# A nanobody on a two-helix patch of a DNA repair protein

## The starting design and how it sat

The target was a DNA repair protein from Gammaproteobacteria, and the binder was a nanobody, numbered here sequentially along its chain. All structures and all effects on binding described here are a prediction model's reasonable guesses; nothing was measured at the bench.

Target sequence: MSKPFTAAEESGYYLTTRPVSGDEILSMALGLIKRKFTRGKALTSPDASRDFLILKLAELEHECFCCLYLDNQHRVLQFESLFRGTIDGASVYPREVVKRALALNASAIIFAHNHPSGTADPSEADKFITQRLKQALGLLDIRVLDHFIVGGAEVMSFAEKGLL

Starting binder sequence: QVQLQESGGGLVQAGGSLRLSCAASGTTGRIIIMGWYRQAPGKEREFVAAISIFLRTAYADSVKGRFTISRDNAKNTVYLQMNSLKPEDTAVYYCAVDVFRARAGTLDQYWGQGTQVTVSS

Structure prediction before any mutation:
Amino acid sequence: MSKPFTAAEESGYYLTTRPVSGDEILSMALGLIKRKFTRGKALTSPDASRDFLILKLAELEHECFCCLYLDNQHRVLQFESLFRGTIDGASVYPREVVKRALALNASAIIFAHNHPSGTADPSEADKFITQRLKQALGLLDIRVLDHFIVGGAEVMSFAEKGLL
Amino acid sequence: QVQLQESGGGLVQAGGSLRLSCAASGTTGRIIIMGWYRQAPGKEREFVAAISIFLRTAYADSVKGRFTISRDNAKNTVYLQMNSLKPEDTAVYYCAVDVFRARAGTLDQYWGQGTQVTVSS
């Protein structure tokens, strides 16, 4: 298939080359957001991180716990889905996150978790795992910058709510 | 093969002190975290204290202010100074270390055999 989008003359604008599906629009939006967070660009605002995580999690049809690994300049090193399904087994989560953070040489991490129910309210399990991860990563001087809960189009920030 | 040699356990009266040691050998990676866990009869193993390669520490609430963890990176040895011991501290104490191997991309945990600490009233 031909590419559905091409850059317009005005910077930051795009033209469609043909009718596009909703999935093509979402995929383009993810690509644009991902380019903002590619290696060589610093993460500069919570809104940019939130937009990236909302769009990335909107592709998922199931509940996931995800990690955005960042370097010391807050450039995105990697986005990964750590776990599928309901958050449990908290002792296993910290070890896997630490292993990946060390392998990627990450200095900071942002977590995201979606609620297919559409509510962005954190559960007690969400709060518990966040503290467990913060403690484990803190031993290694890796900062947890935020944990976002995505419920449909709603996003809750642990940092903004004082829950970090 | 990573091996952990624990020492320093024993019988002590309430209010007394003990110092546990655990020396790690045979590692081909970095020991990024060293720590202590304990298990009393009929109970689950519980976290006591940990110290990272950067000397950051964490303690269980039940031991804060009484126990002090330290490590000697040159000797790959972790210590647990246990002061003001209580009968509730009676347990088998296990040393654990987390070893990161960058080439393999692995983070593995190794456990000692445990050392008995008994605090009599």
């Amino acid at each position: 298939m031909s590419k559905p989008f091409t850059a317009a003359e005005e910077s930051g604008y795009y033209l469609t080359t043909r009718p596009v599906s909703g999935d093509e629009i979402l995929s383009m939006a993810l690509g644009l957001i991902k380019r903002k967070f590619t290696r060589g660009k610093a993460l500069t605002s919570p809104d940019a991180s939130r937009d990236f995580l909302i769009l990335k999690l909107a592709e998922l049809e199931h509940e996931c716990f995800c990690c955005l690994y960042l370097d010391n300049q807050h450039r995105v090193l990697q986005f990964e889905s750590l776990f599928r399904g309901t958050i449990d087994g908290a002792s296993v989560y910290p070890r896997e996150v630490v292993k990946r953070a060390l392998a990627l040489n990450a200095s900071a991490i942002i977590f995201a978790h979606n609620h297919p129910s559409g509510t962005a309210d954190p559960s007690e399990a969400d709060k518990f795992i966040t503290q467990r991860l913060k403690q484990a990563l803190g031993l290694l001087d890796i900062r947890v910058l935020d944990h976002f809960i995505v419920g449909g189009a709603e996003v809750m920030s642990f940092a903004e709510k004082g829950l970090l | 093969q990573v091996q952990l040699q624990e020492s320093g356990g024993g019988l002590v009266q309430a209010g007394g002190s003990l110092r546990l040691s655990c020396a790690a050998s045979g590692t081909t990676g970095r020991i990024i975290i060293m720590g202590w866990y304990r298990q009393a009869p009929g109970k689950e193993r519980e976290f006591v204290a940990a110290i990272s390669i950067f000397l950051r520490t964490a303690y269980a609430d039940s031991v804060k202010g009484r126990f002090t963890i330290s490590r000697d990176n040159a000797k790959n040895t972790v210590y647990l100074q246990m002061n003001s011991l209580k009968p509730e501290d009676t347990a088998v104490y296990y040393c654990a270390v987390d070893v990161f191997r960058a080439r393999a991309g692995t983070l593995d945990q190794y456990w000692g055999q445990g050392t008995q600490v008994t605090v009599s009233s």

The nanobody's three variable loops (CDR1, CDR2 and CDR3) covered a patch built mostly from target helices: R95, V98, K99, L102 and A103 on one side, Q135, G138, L139 and L140 on the other, with D141 in a loop beside them. From CDR1, binder I32 lay against L140. In CDR2, the S52 side chain hydrogen-bonded to the backbone of L139, F54 covered L140, and R56 rested on L139 while forming a salt bridge with D141. In CDR3, D98 paired with R95, F100 sat on L102 and A103, L107 covered R95, V98 and K99, and Q109 touched R95.

## The second loop beside L139 and D141

The first mutant carried S to P at position 52 and R to Y at position 56, both in CDR2. Probably, this pair left the binder holding the target much less tightly. S52 had bonded to the L139 backbone and R56 had paired with D141; the model could not place either replacement reliably. A likely reason is that neither new side chain can repeat the polar bond it replaced. The starting design remained the running best.

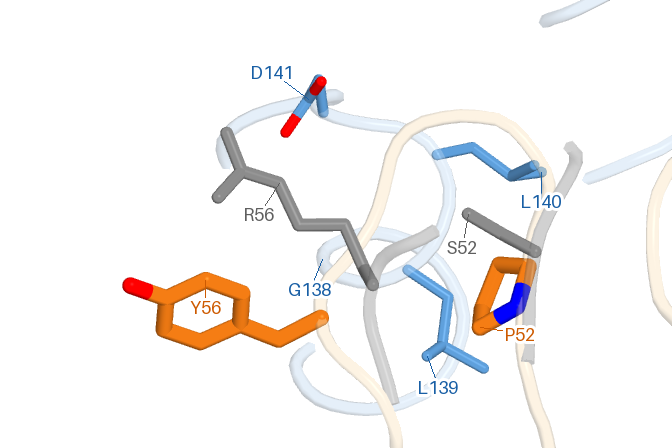
Substitutions S52P and R56Y laid onto the earlier pose, near target G138, L139, L140 and D141; old side chains are gray, new ones orange and target residues blue. Here and below, any dashes link polar atoms that lie close in one sampled model; the text goes by what most predictions agree on, which may be fewer bonds.

## The third loop beside L102 and A103

The next mutant changed F to D at position 100, in CDR3. Where this substitution was made, the binder's predicted affinity slipped badly. F100 had covered target L102 and A103, whereas D100 had no dependable placement. A small, charged side chain is presumably a poor substitute for an aromatic ring against these nonpolar residues. F100 stayed.

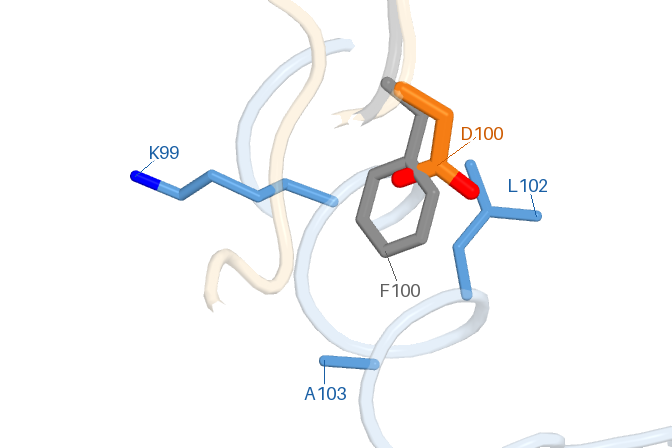
Substitution F100D laid onto the earlier pose, near target K99, L102 and A103.

Position 100 was then changed from F to E, together with G to F at position 105, also in CDR3. For this variant, the predicted binding affinity declined sharply. F100 again gave up its place on L102 and A103, and G105 had made only slight contact with K99. Neither new residue was confidently positioned. The longer acid probably suited the nonpolar surface no better, though the pair cannot be separated. The running best was unchanged.

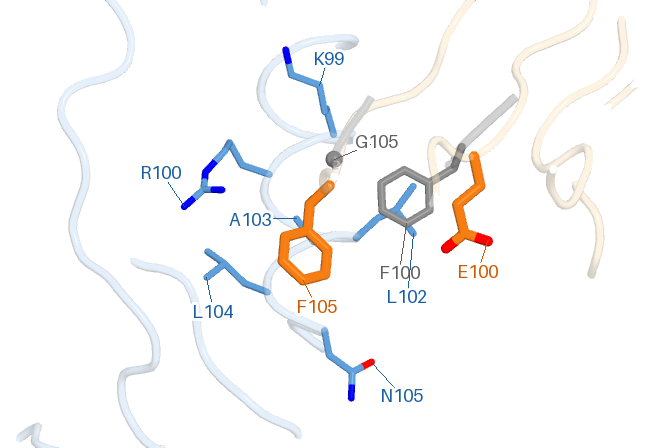
Substitutions F100E and G105F laid onto the earlier pose, near target K99, R100, L102, A103, L104 and N105.

## All three loops across the patch

A triple mutant spanned the loops: I to P at position 33 in CDR1, R to K at 56 in CDR2, and T to N at 106 in CDR3. With these substitutions, predicted binding weakened greatly. I33 had only grazed L139 and L140, and T106 only K99, while R56 had held L139 and D141. No replacement settled into a trustworthy position. Since lysine keeps the positive charge, loss of charge at 56 is unlikely to be the explanation. None of the three was kept.

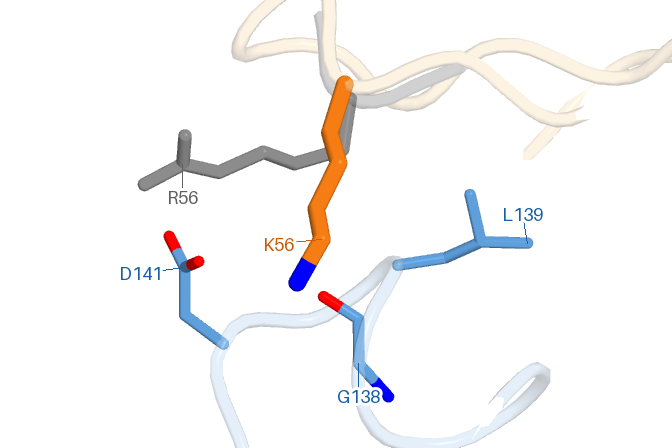
Substitution R56K laid onto the earlier pose, near target G138, L139 and D141.

The next mutant held one CDR2 substitution, A to L at position 58. Adding it to the binder should make binding tighter. A58 had merely brushed L139; L58 lay firmly against both L139 and Q135. The larger nonpolar side chain probably buried more surface there. L58 was carried forward into the new running best.

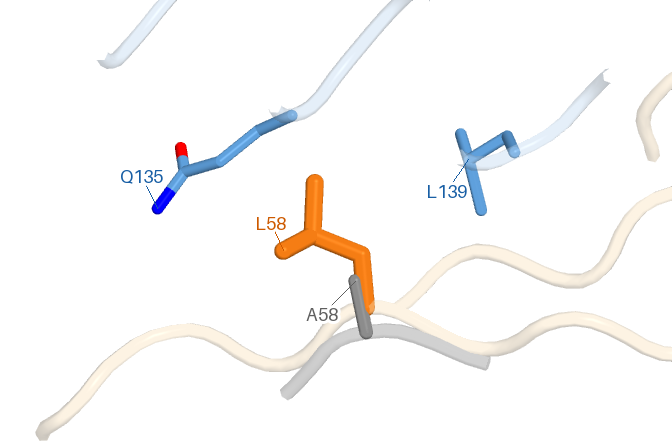
Substitution A58L near target Q135 and L139.

Three substitutions followed: I to V at position 31 in CDR1, S to G at 52 in CDR2, and D to F at 98 in CDR3. The predicted outcome was a stabilized complex with the target, even though polar contacts disappeared. G52 lost the bond to the L139 backbone and only skimmed that residue; F98 lost the salt bridge with R95 and touched it lightly. Position 31 had no steady contact before or after. Elsewhere, I33 settled onto L139 and Q109 hydrogen-bonded to R95, while the L107 backbone gave up its own bond to R95. These gains may have offset the losses, but no single substitution can be credited. All three were carried forward.

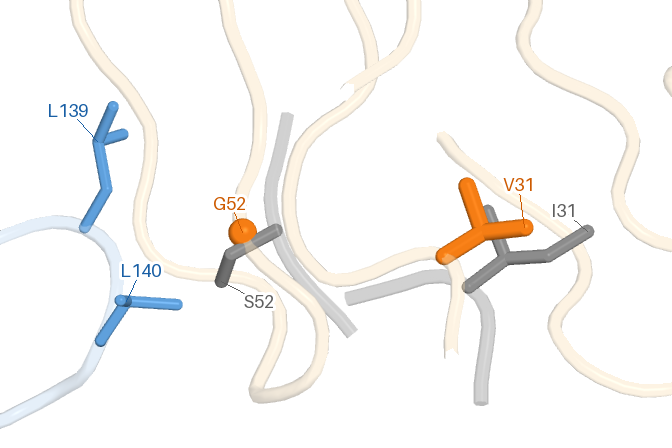
Substitutions I31V and S52G near target L139 and L140.

The running best next received A to G at position 50 and I to L at 53, both in CDR2, and F to Y at 98 in CDR3. Probably, this combination left the binder holding the target less tightly. Y98 rested more fully on R95, but G50 lost most of A50's contact with L139, and L53 touched L139 and L140 as lightly as I53 had. Y54 had not yet appeared; F54 lost its hold on L140, and Q109 its bond to R95. Those losses plausibly outweighed the gain at 98. The substitutions were dropped.

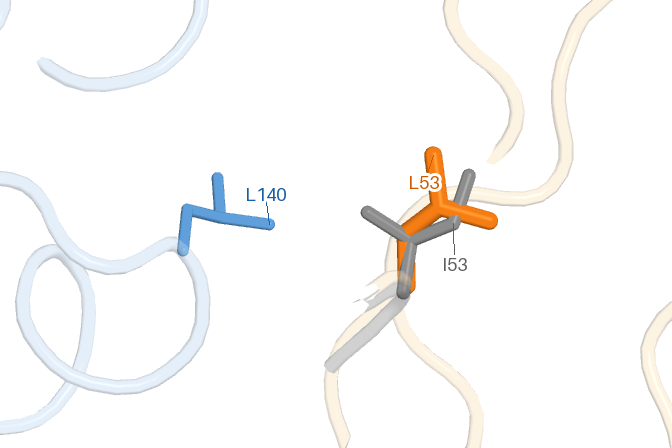
Substitution I53L near target L140.

Next came I to V at position 32 in CDR1 and F to Y at 54 in CDR2. Where these were made, the binder's predicted affinity climbed. V32 kept I32's contact with L102 but gave up the one with L140, while Y54 stayed on L140 as F54 had. The listed contacts do not explain the gain, nor which substitution mattered. Both were carried forward.

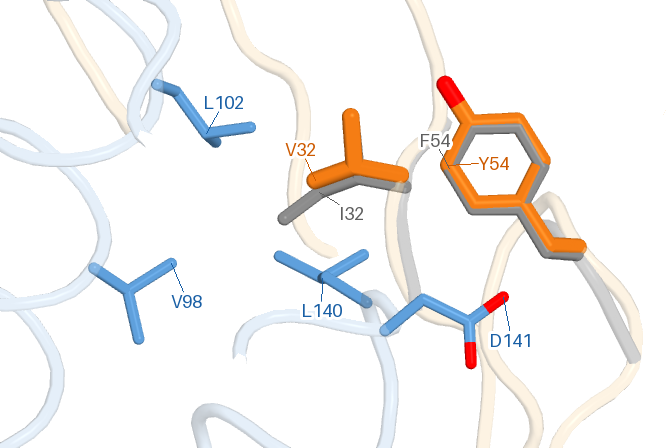
Substitutions I32V and F54Y near target V98, L102, L140 and D141.

## The second and third loops together

A double mutant took L to R at position 58 in CDR2 and G to F at 105 in CDR3. For this variant, the predicted binding affinity declined. R58 bonded to Q135 but left L139, and Y54 lost its contact with L140. F105 did reach K99, R100 and A103, and F100 gained contact with K99. One reading is that added contact in CDR3 did not repay the nonpolar contact lost in CDR2. L58 and G105 stayed.

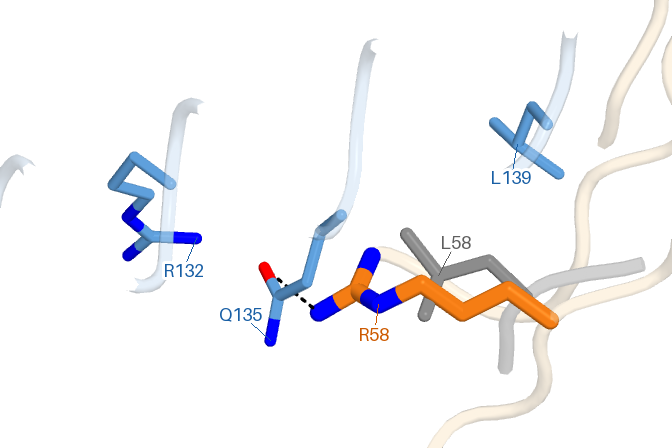
Substitution L58R near target R132, Q135 and L139.

Another pair replaced Y with T at position 54 and F with L at 100. With these substitutions, predicted binding weakened greatly. T54 formed hydrogen bonds to the L139 backbone and to D141 but left L140; L100 kept L102 and lost A103. New polar bonds apparently did not make up for the lost aromatic contacts. The running best stood.

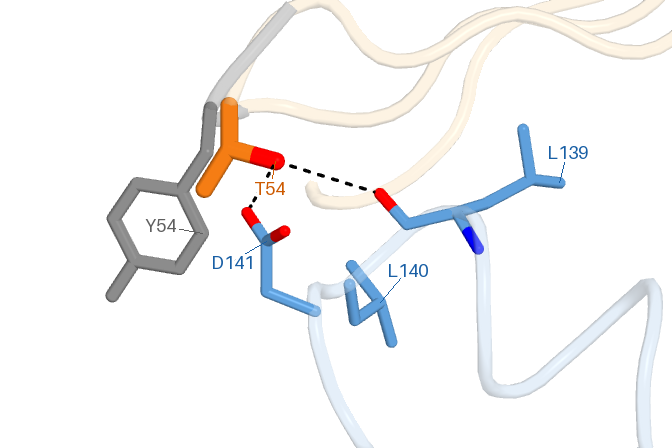
Substitution Y54T near target L139, L140 and D141.

The following mutant had Y to E at position 54 and L to G at 107. Adding this pair to the binder should make binding much weaker. Y54 had covered L140, and L107 had spanned R95, V98 and K99; neither replacement could be placed with confidence. Glycine has no side chain with which to fill leucine's role, a probable part of the loss. Neither was kept.

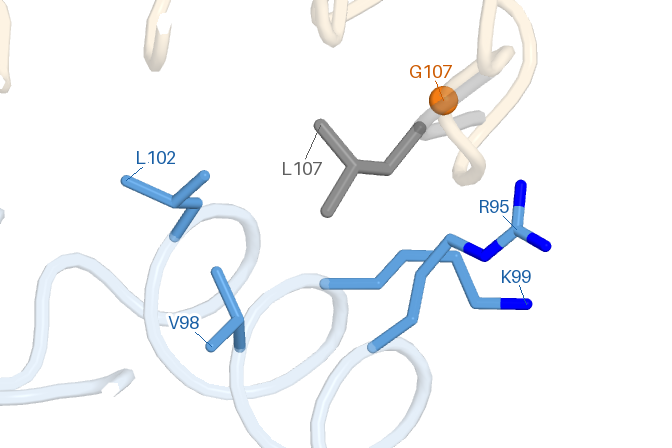
Substitution L107G laid onto the earlier pose, near target R95, V98, K99 and L102.

A CDR2 triple followed: G to M at position 52, R to W at 56 and L to W at 58. The predicted outcome was a strongly destabilized complex. G52 had barely met L139, R56 had contacted L139 and paired with D141, and L58 had covered Q135 and L139. The three larger or uncharged replacements found no reliable position. Crowding may have contributed, along with the lost charge at 56. The running best was retained.

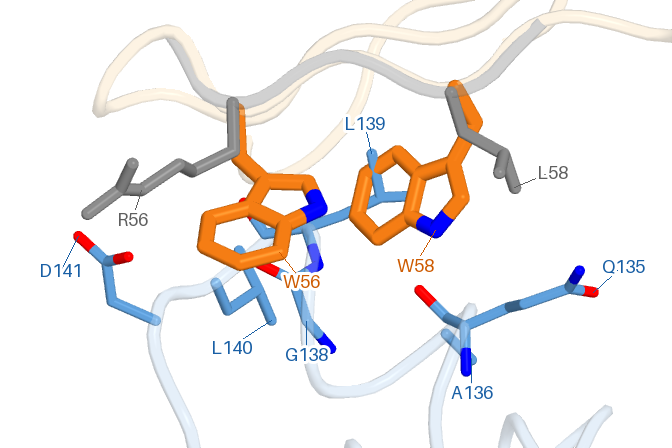
Substitutions R56W and L58W laid onto the earlier pose, near target Q135, A136, G138, L139, L140 and D141.

## The nonpolar contacts at the center

The next triple made I to F at position 33 in CDR1, with G to I at 52 and I to L at 53 in CDR2. Probably, it left the binder holding the target much less tightly. I33 had rested on L139 and L140, while G52 and I53 had touched that area only lightly. All three replacements lacked a dependable placement. Extra bulk at 33 and 52 may have been hard to accommodate. The original residues stayed.

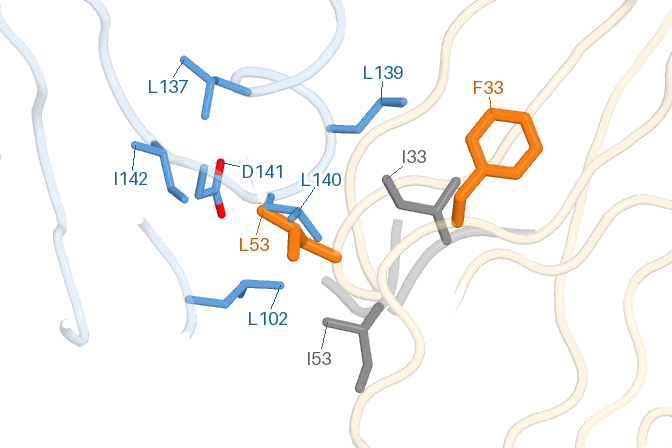
Substitutions I33F and I53L laid onto the earlier pose, near target L102, L137, L139, L140, D141 and I142.

A single substitution then tested CDR3: L to V at position 107. Where it was made, the binder's predicted affinity slipped badly. V107 kept contact with K99 but lost R95 and V98. Valine's shorter side chain probably could not span all three. L107 stayed.

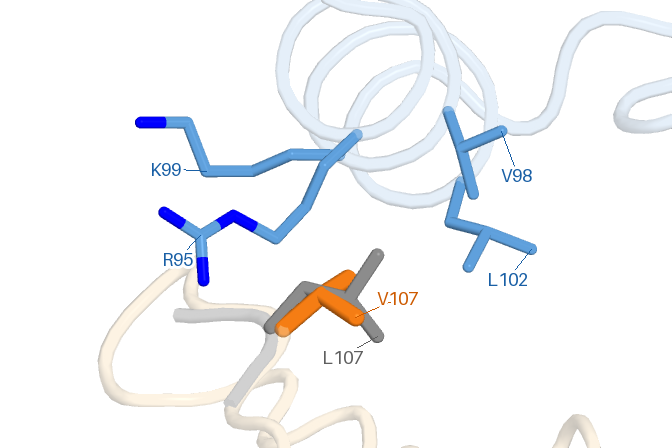
Substitution L107V near target R95, V98, K99 and L102.

Another triple combined I to L at position 33, T to F at 57 and F to A at 98. For this variant, the predicted binding affinity declined. L33 still lay on L139 and L140, and F57 met L139 as slightly as T57 had. A98 lost even F98's light touch on R95, the only listed change, though that alone may not explain the result. None was carried forward.

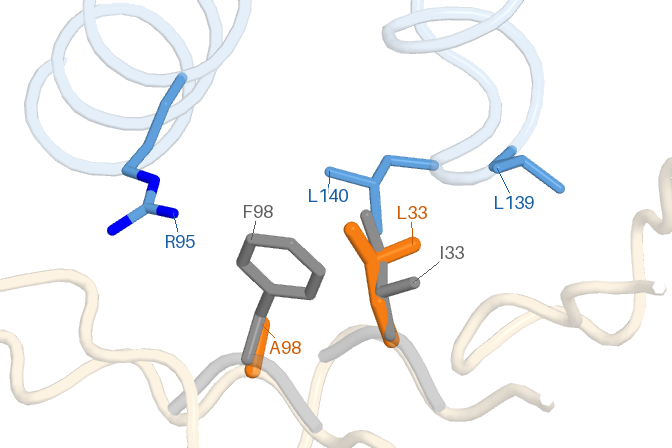
Substitutions I33L and F98A near target R95, L139 and L140.

Then came I to V at position 33, Y to L at 54 and F to Y at 100. With these substitutions, predicted binding weakened greatly. I33 had covered L139 and L140, Y54 had covered L140, and F100 had covered L102 and A103; no replacement was placed reliably. The added hydroxyl at 100 may have sat poorly against nonpolar residues, but the three effects cannot be separated. The running best did not change.

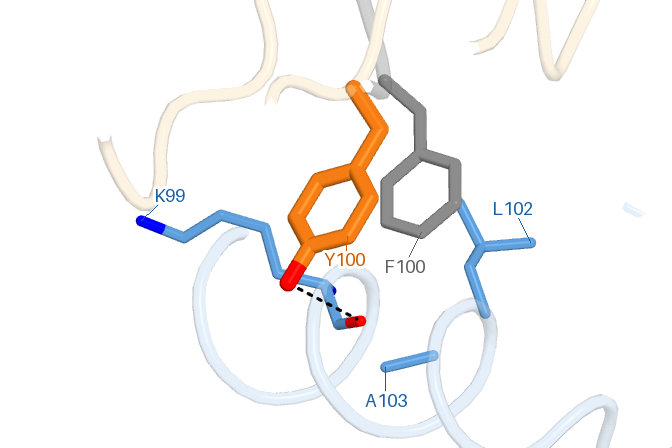
Substitution F100Y laid onto the earlier pose, near target K99, L102 and A103.

## The final design

The overall best was therefore the mutant that added I32V and F54Y, carrying I31V, I32V, S52G, F54Y, A58L and D98F relative to the start. Its predicted binding was far better than the starting design's, with moderate confidence in the modelled interface.

Final binder sequence: QVQLQESGGGLVQAGGSLRLSCAASGTTGRVVIMGWYRQAPGKEREFVAAIGIYLRTLYADSVKGRFTISRDNAKNTVYLQMNSLKPEDTAVYYCAVFVFRARAGTLDQYWGQGTQVTVSS

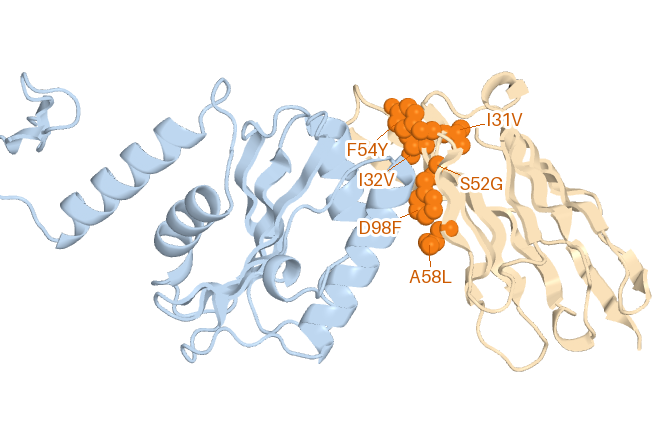
The whole final complex, target pale blue and binder pale orange, with side chains that differ from the start shown as orange spheres.

## What this target wants from a binder

The predictions favor nonpolar side chains of the right size over most of this patch. At position 107, leucine is the clearest case: shortening it to valine alone was costly. At 100, phenylalanine suits L102 and A103, and aspartate alone was strongly disfavored; glutamate, leucine and tyrosine also fared badly, but only in combinations. At 58, leucine alone improved on alanine, while arginine and tryptophan appeared in losing groups.

Other lessons are less certain. Arginine at 56, facing D141, was never replaced successfully, though always alongside other changes. An aromatic residue at 54 is favored over L140, since threonine, glutamate and leucine all came in losing sets. Isoleucine at 33 and alanine at 50 also look worth keeping. Glycine at 52 and phenylalanine at 98 arrived together in an improvement, which suggests that the original polar bonds there were dispensable in that setting. What to avoid, on these predictions, is an acid at 100, a shortened side chain at 107, and the assumption that a new hydrogen bond will pay for lost nonpolar contact.